The target is a DnaB-like helicase N-terminal domain-containing protein from Streptomyces.

Target sequence: MDAGLARVLDGFAQQWRPYPGSHTRIVSVPPPAVQGREEGRLEDERAFLSAATTQPAALKEVRAYLHAEDFADPVHAGLFGCLAALVHRGEAIDPVTVVWEAQHRGLLTHTTPEAILTACAPSGADPAYWASRILRHSLLETAAATAGRIGHLAADPTLTPHQLITATHRTLGDLTAVRLHWHRTHPGQYRAAPTGRSTPPPTPRPRGRPPPTANAPRITVRTR

Starting minibinder: SSEEDKRLRRKILRLWRVLRRVIKRSDVDNLDELFELFDKFEKAFVKLYKEYLKRRRRRRRRR

Predicted complex (target, then binder):
């Protein structure tokens, strides 16, 4: 995802500068999406890898919508590719097969077998839950990159109206794809409740605020 | 013409500013607002795009 996207952004920046000499990106646009590195995002990726190691059937289902490019960390993306390949071939996921697959795919030039086995250490967590969070981060990153491209187009004085609206429409296709991909993986989020065959799982929500601060009356302001 | 061009750029810039602001405030916990905005943004722009194409076809036909 990095090299191809970087090339497109670099070419776009060249179109925005009728005067030669500035290669800095436009300050008022968001950073490129490939720069998104958050501690919570990487923790979600590690949680997914740990959960997926012992649940090949769940991993197979997740492969329908999650891809290596959705991972921020290149090693995590490579490990997802390893696990996906093992599942696709019907091979067992264990320390030997994971490390062997990683070696075959050249991942060990970037990391060590110990780091791989630590990242893939089994957990009892639900791979689909963590996959949804990885997808959320990836979709947000794609949305930010797409918005940046639209901003660049709109600020380019050399585009004719036809060029501007046509390029913006093409770029909007990426946002449409993001939205449609989200709805395929999260059906019914803004629709009617799922049919009566099962109840929706409880959504995680912030702890309901206890109604503690209807603090009308009393005296005692106990800080809680 | 020139006034059409300025109006088109302003509409696209306004939509981009809304997108940027919402994206900047978004995280994994409030993506629903972002996707609701995407739906509105897509519909608004498709309408604008169709109107532009229709006007361009009418101008070409009169030549």
């Amino acid at each position: 995802m990095d090299a191809g996207l970087a090339r497109v952004l670099d070419g776009f920046a060249q179109q925005w500068r009728p005067y030669p000499g500035s290669h800095t990106r436009i300050v008022s646009v968001p950073p490129p999406a490939v720069q998104g590195r958050e501690e919570g995002r990487l923790e979600d990726e590690r949680a997914f890898l740990s959960a997926a190691t012992t649940q090949p059937a769940a991993l197979k289902e997740v492969r329908a919508y999650l891809h290596a490019e959705d991972f921020a960390d290149p090693v995590h993306a490579g490990l997802f590719g390893c696990l996906a390949a093992l599942v696709h071939r019907g091979e067992a996921i264990d320390p030997v097969t994971v490390v062997w697959e990683a070696q075959h795919r050249g991942l060990l030039t970037h990391t060590t077998p110990e780091a791989i086995l630590t990242a893939c250490a089994p957990s009892g967590a639900d791979p689909a839950y963590w996959a949804s969070r990885i997808l959320r981060h990836s979709l947000l990153e794609t949305a930010a990159a797409t918005a940046g491209r639209i901003g660049h187009l709109a600020a380019d004085p050399t585009l004719t109206p036809h060029q501007l609206i046509t390029a913006t429409h093409r770029t909007l296709g990426d946002l449409t794809a993001v939205r449609l991909h989200w709805h395929r993986t999260h059906p019914g989020q803004y629709r009617a409740a799922p049919t009566g065959r099962s109840t929706p799982p409880p959504t995680p929500r912030p702890r309901g605020r206890p109604p503690p601060t209807a603090n009308a009356p009393r005296i005692t302001v106990r800080t809680r | 013409s020139s006034e059409e061009d300025k109006r088109l750029r302003r509409k696209i810039l306004r939509l981009w500013r809304v997108l940027r602001r919402v994206i900047k405030r978004s995280d994994v916990d409030n993506l629903d607002e972002l996707f609701e905005l995407f739906d509105k943004f897509e519909k608004a722009f498709v309408k604008l795009y169709k109107e532009y194409l229709k006007r361009r076809r009418r101008r070409r036909r009169r030549r």

All structures and binding outcomes described here come from computation, not from measurement.

The first design is K24A, in the binder's first helix, where the lysine makes no lasting contact with the target. The swap is predicted to be tolerated. The alanine only grazes target I26, the pose shifts, and binder D39 settles against target R179. The lysine apparently has little to give up, and the starting design remains the incumbent.

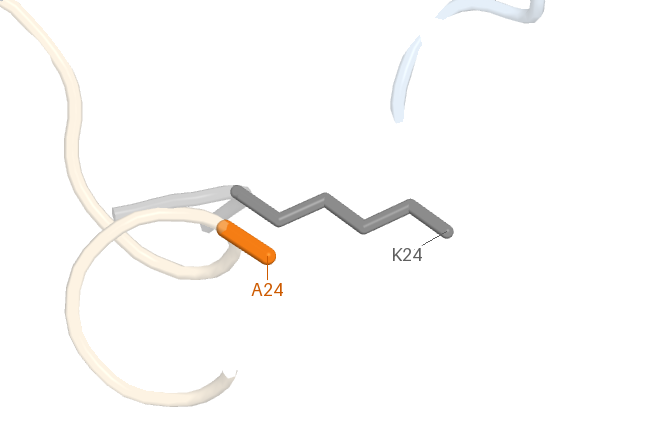
K24A, with no target residue near enough to draw; in the close-ups the old side chain is gray, the new one orange and target residues blue. Throughout, dashed lines are the polar contacts of just the one model drawn; only those that persist from model to model count as bonds in the text.

I23V shortens a first-helix side chain that rests on target A143 and A144. The prediction shows neither gain nor loss. Valine reaches the same alanines in a shifted pose, so this small nonpolar patch seems content with either branched residue. The incumbent keeps isoleucine.

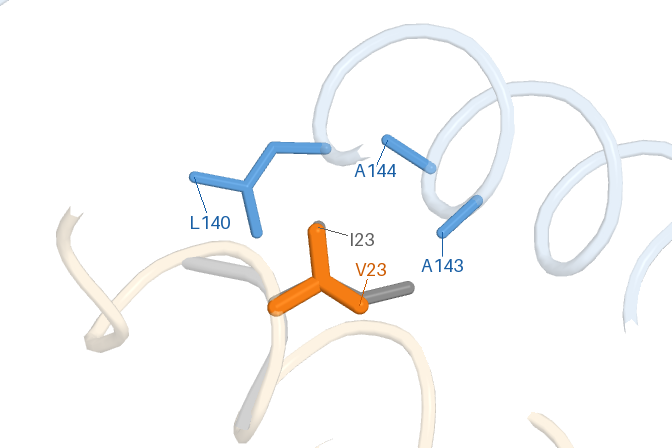
I23V beside target L140, A143 and A144.

I12V makes the same swap earlier in the helix, where the isoleucine lies against target A154 and L164. This design comes out level in the prediction and is set aside. The pose moves, but valine retains both partners, which suggests that the extra methyl group is dispensable.

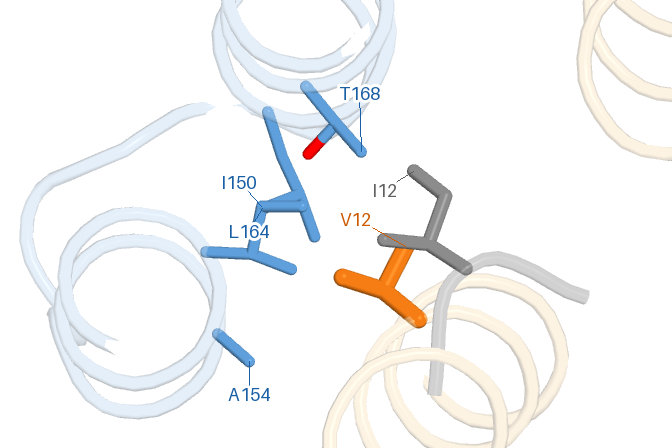
I12V among target I150, A154, L164 and T168.

S26A falls in the loop between the binder's helices, where the serine just brushes target L140. The result is a predicted gain. Alanine lightly touches target R37 as well as L140, and the pose shifts. Binder D39 leans on target R179, but it also does so in the earlier, neutral designs. Removing a hydroxyl beside a leucine may help, although such faint contacts do not really explain the outcome. S26A becomes the incumbent.

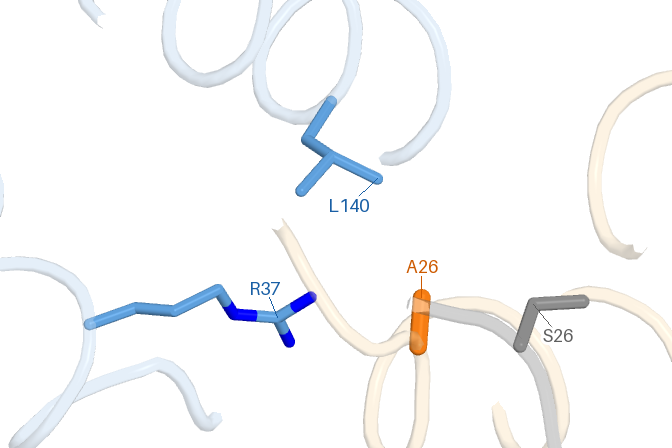
S26A near target R37 and L140.

W16E puts a charged residue in place of a first-helix tryptophan that covers target A147 and G151 and hydrogen bonds to the A147 backbone. The design comes out ahead in the prediction. Glutamate keeps only the G151 contact, but contacts appear along the second helix: binder L34 meets the target's own W16, and binder L37 and K40 meet target F12. Perhaps losing the bulky ring lets the target's N-terminal segment close against the binder. Nothing shows that the negative charge itself helps. The incumbent is now W16E/S26A.

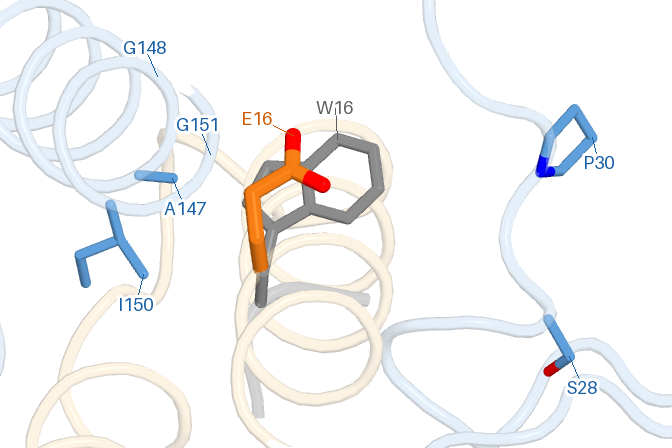
W16E with target A147, G148, I150 and G151, along with S28 and P30.

L13Q makes a first-helix position polar where the leucine sits against target A154. It is predicted to be tolerated, with no advantage. Glutamine hardly reaches A154. Elsewhere, the backbone of binder I23 gains a hydrogen bond to target R37, while binder K11 and V22 lose touch with target L5 and W16. The leucine's contact appears to be minor, and the incumbent stands.

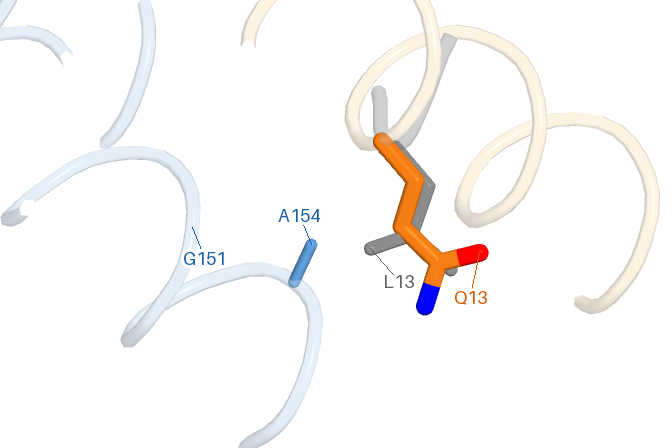
L13Q next to target G151 and A154.

Late in the second helix, L53E replaces a leucine that only skims target H162. The predicted outcome is essentially unchanged, so the swap is not kept. Glutamate skims the same histidine. Binder Y52 loses its packing and hydrogen bond with H162, while binder V28 gains contact with target R37. Position 53 is probably too peripheral for its chemistry to matter much.

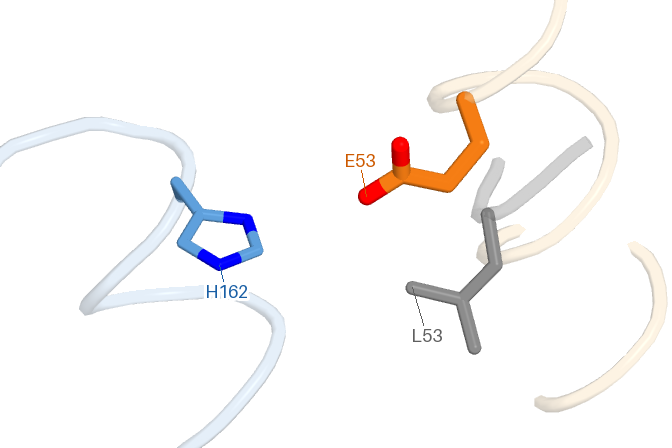
L53E alongside target H162.

L19K introduces a positive charge in the first helix, where the leucine contacts target L175. This swap is predicted to be severely damaging. The variant cannot be placed on the target with any confidence, so there are no new contacts to read. The likely reason is that position 19 faces a largely nonpolar stretch, where a lysine would have to shed water without an acidic partner to compensate. Leucine stays.

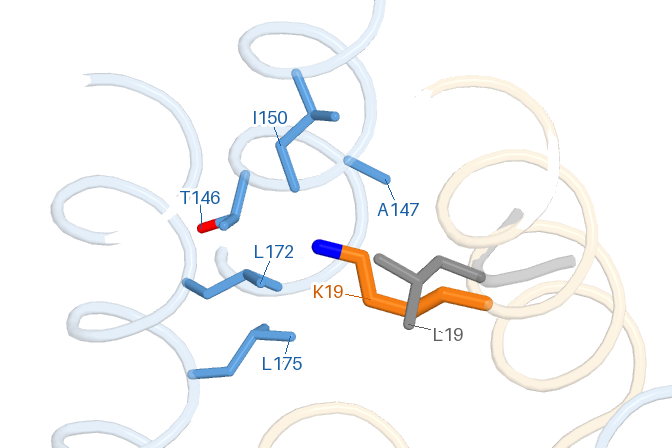
L19K shown with target T146, A147, I150, L172 and L175.

V28I enlarges a loop residue that nestles against target R136 and H137, with its backbone hydrogen bonded to R136. The design draws even with the incumbent in the prediction and is not adopted. Isoleucine preserves all of these interactions, while binder L19 gains target A147 and binder K11 loses target L5. A backbone hydrogen bond can survive a change of side chain, and the added bulk seems to bring nothing.

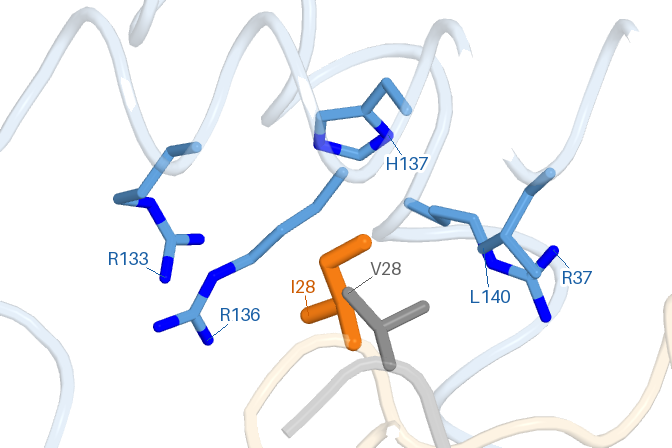
V28I among target R37, R133, R136, H137 and L140.

D5E lengthens an acidic residue near the start of the first helix, where it rests on target P161. No predicted change follows. Glutamate rests on the same proline, binder V46 reaches target H169, and the backbone of binder I23 hydrogen bonds to target R37. Proline offers no charge to pair with, so either acid presumably serves equally. The incumbent retains aspartate.

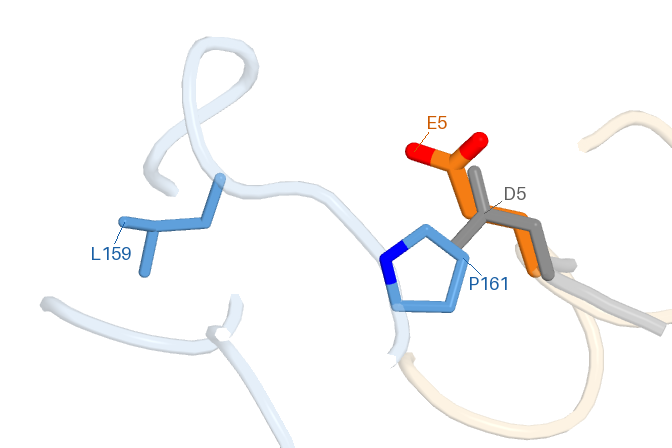
D5E by target L159 and P161.

D39N removes the charge from a second-helix aspartate that both touches target R179 and forms a salt bridge with it. The swap is predicted to be tolerated, though it does not displace the incumbent. Asparagine stays against the arginine without the salt bridge. That ion pair seems expendable, possibly because binder E42 is also placed to pair with R179.

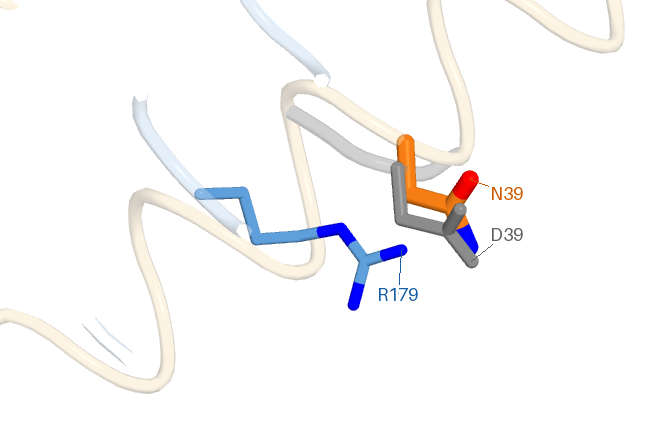
D39N facing target R179.

F45H alters a second-helix ring that sits among target I165, T168, H169 and L172. This design comes out behind in the prediction. Histidine keeps those neighbors and even adds hydrogen bonds to the backbone of I165 and H169. However, the pose shifts, and although binder E16 gains target I150, binder K11, L15 and V22 lose their contacts with target L5, L9 and W16. A smaller, more polar ring probably fills this site less well, and new hydrogen bonds need not repay the cost of burying it. Phenylalanine is retained.

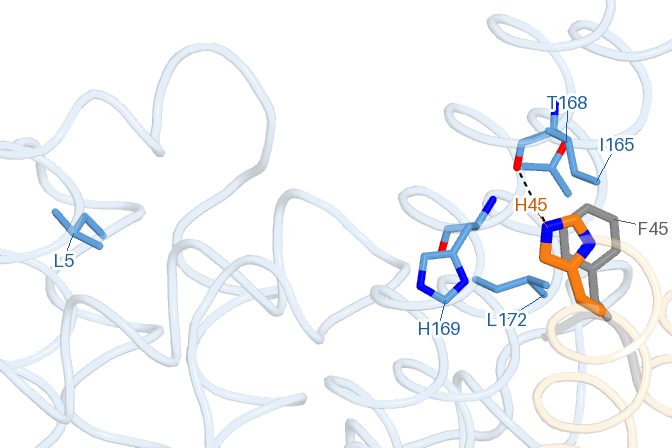
F45H surrounded by target L5, I165, T168, H169 and L172.

R14Y exchanges a first-helix arginine, which forms a salt bridge with target D10, for an aromatic residue. The prediction registers neither benefit nor harm. Tyrosine lies against target A13 instead. Binder L15, L19 and V28 pick up contacts, while binder L34, F35 and L37 give some up. These changes may roughly cancel, and the incumbent carries on with arginine.

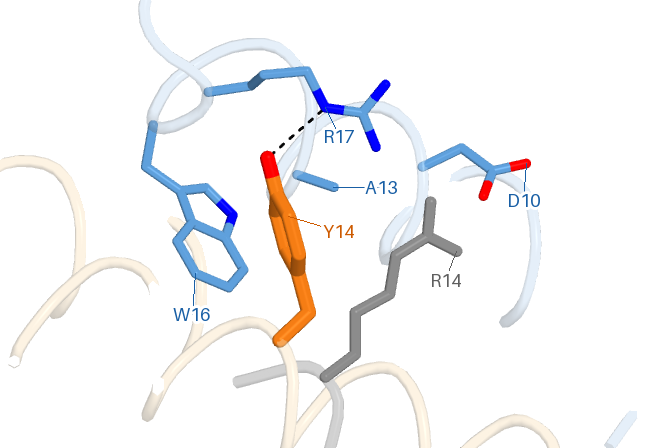
R14Y near target D10, A13, W16 and R17.

E51R reverses the charge of a second-helix glutamate that lies close to the similarly charged target D2. It comes out about even in the prediction and is dropped. Arginine finds no stable partner; binder V46 gains target H169, and binder L34 loses target W16. The repulsion was probably weak, as is common for charges near a flexible chain end.

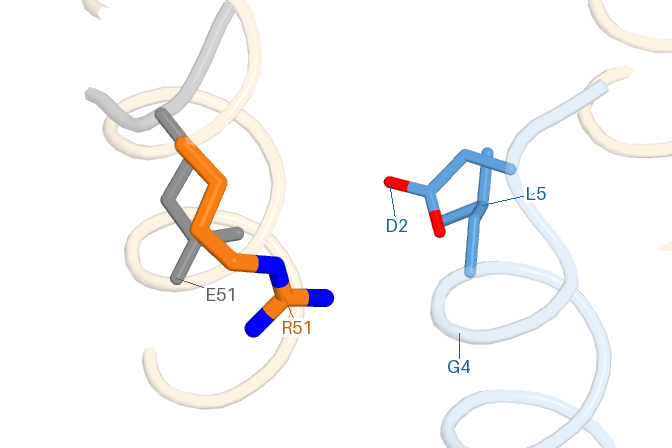
E51R with target D2, G4 and L5.

L34F places an aromatic ring early in the second helix, where the leucine touches target W16. The swap is predicted to be advantageous. In a shifted pose, phenylalanine lies against target L139 and L140. Binder L15 gains target F12, and binder E16 and L19 gain target A147, while binder K11, I12 and L15 lose target L5, T168 and L9, respectively. The larger ring plausibly covers the leucine patch better, though the wider rearrangement may also contribute. L34F joins the incumbent.

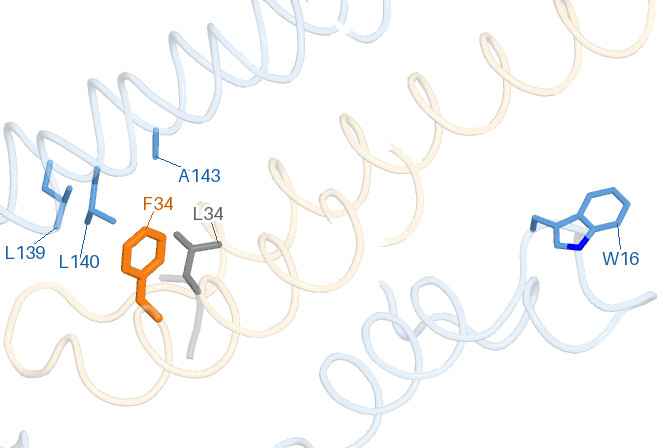
L34F among target W16, L139, L140 and A143.

The best design overall is W16E/S26A/L34F, which comes out far ahead of the starting design in the prediction and has a confidently modelled interface.

Final minibinder: SSEEDKRLRRKILRLERVLRRVIKRADVDNLDEFFELFDKFEKAFVKLYKEYLKRRRRRRRRR

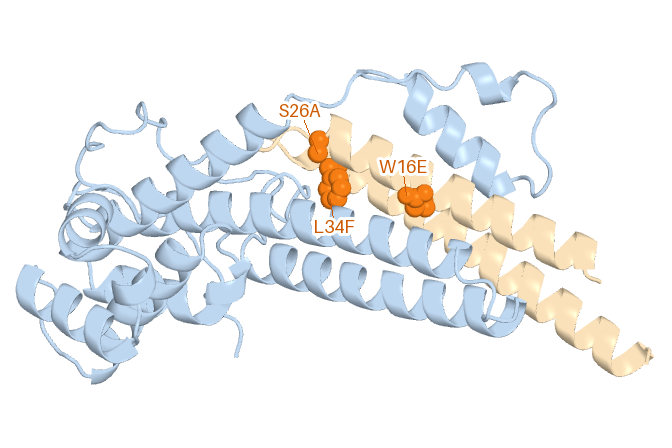
The whole final complex, with the target pale blue, the binder pale orange and the side chains that differ from the start as orange spheres.

The predictions favor a binder that lays nonpolar side chains along the target's helical surface from L139 to L175. The clearest preferences are leucine over lysine at binder position 19, near target A147 and L175; phenylalanine over histidine at 45, among target I165, T168, H169 and L172; and phenylalanine over leucine at 34, against target L139 and L140. Isoleucine or valine serves at binder positions 12, 23 and 28. Alanine is favored over serine at 26, and glutamate over bulky tryptophan at 16, opposite target A147 and G151.

The modelled interface also includes binder F35, F38, F41, Y49 and Y52, hydrogen bonds from binder R9 to the backbone of target A154, D156 and L159, and the pairing of binder E42 with target T176 and R179. None of these positions is varied, so their importance is inferred from the structure alone.

The swaps tried at binder positions 5, 13, 14, 24, 39, 51 and 53 make little predicted difference, even when they remove a salt bridge or a like-charge pairing. What the predictions disfavor is charge or polarity in the nonpolar center, at binder positions 19 and 45, even when a polar replacement adds hydrogen bonds.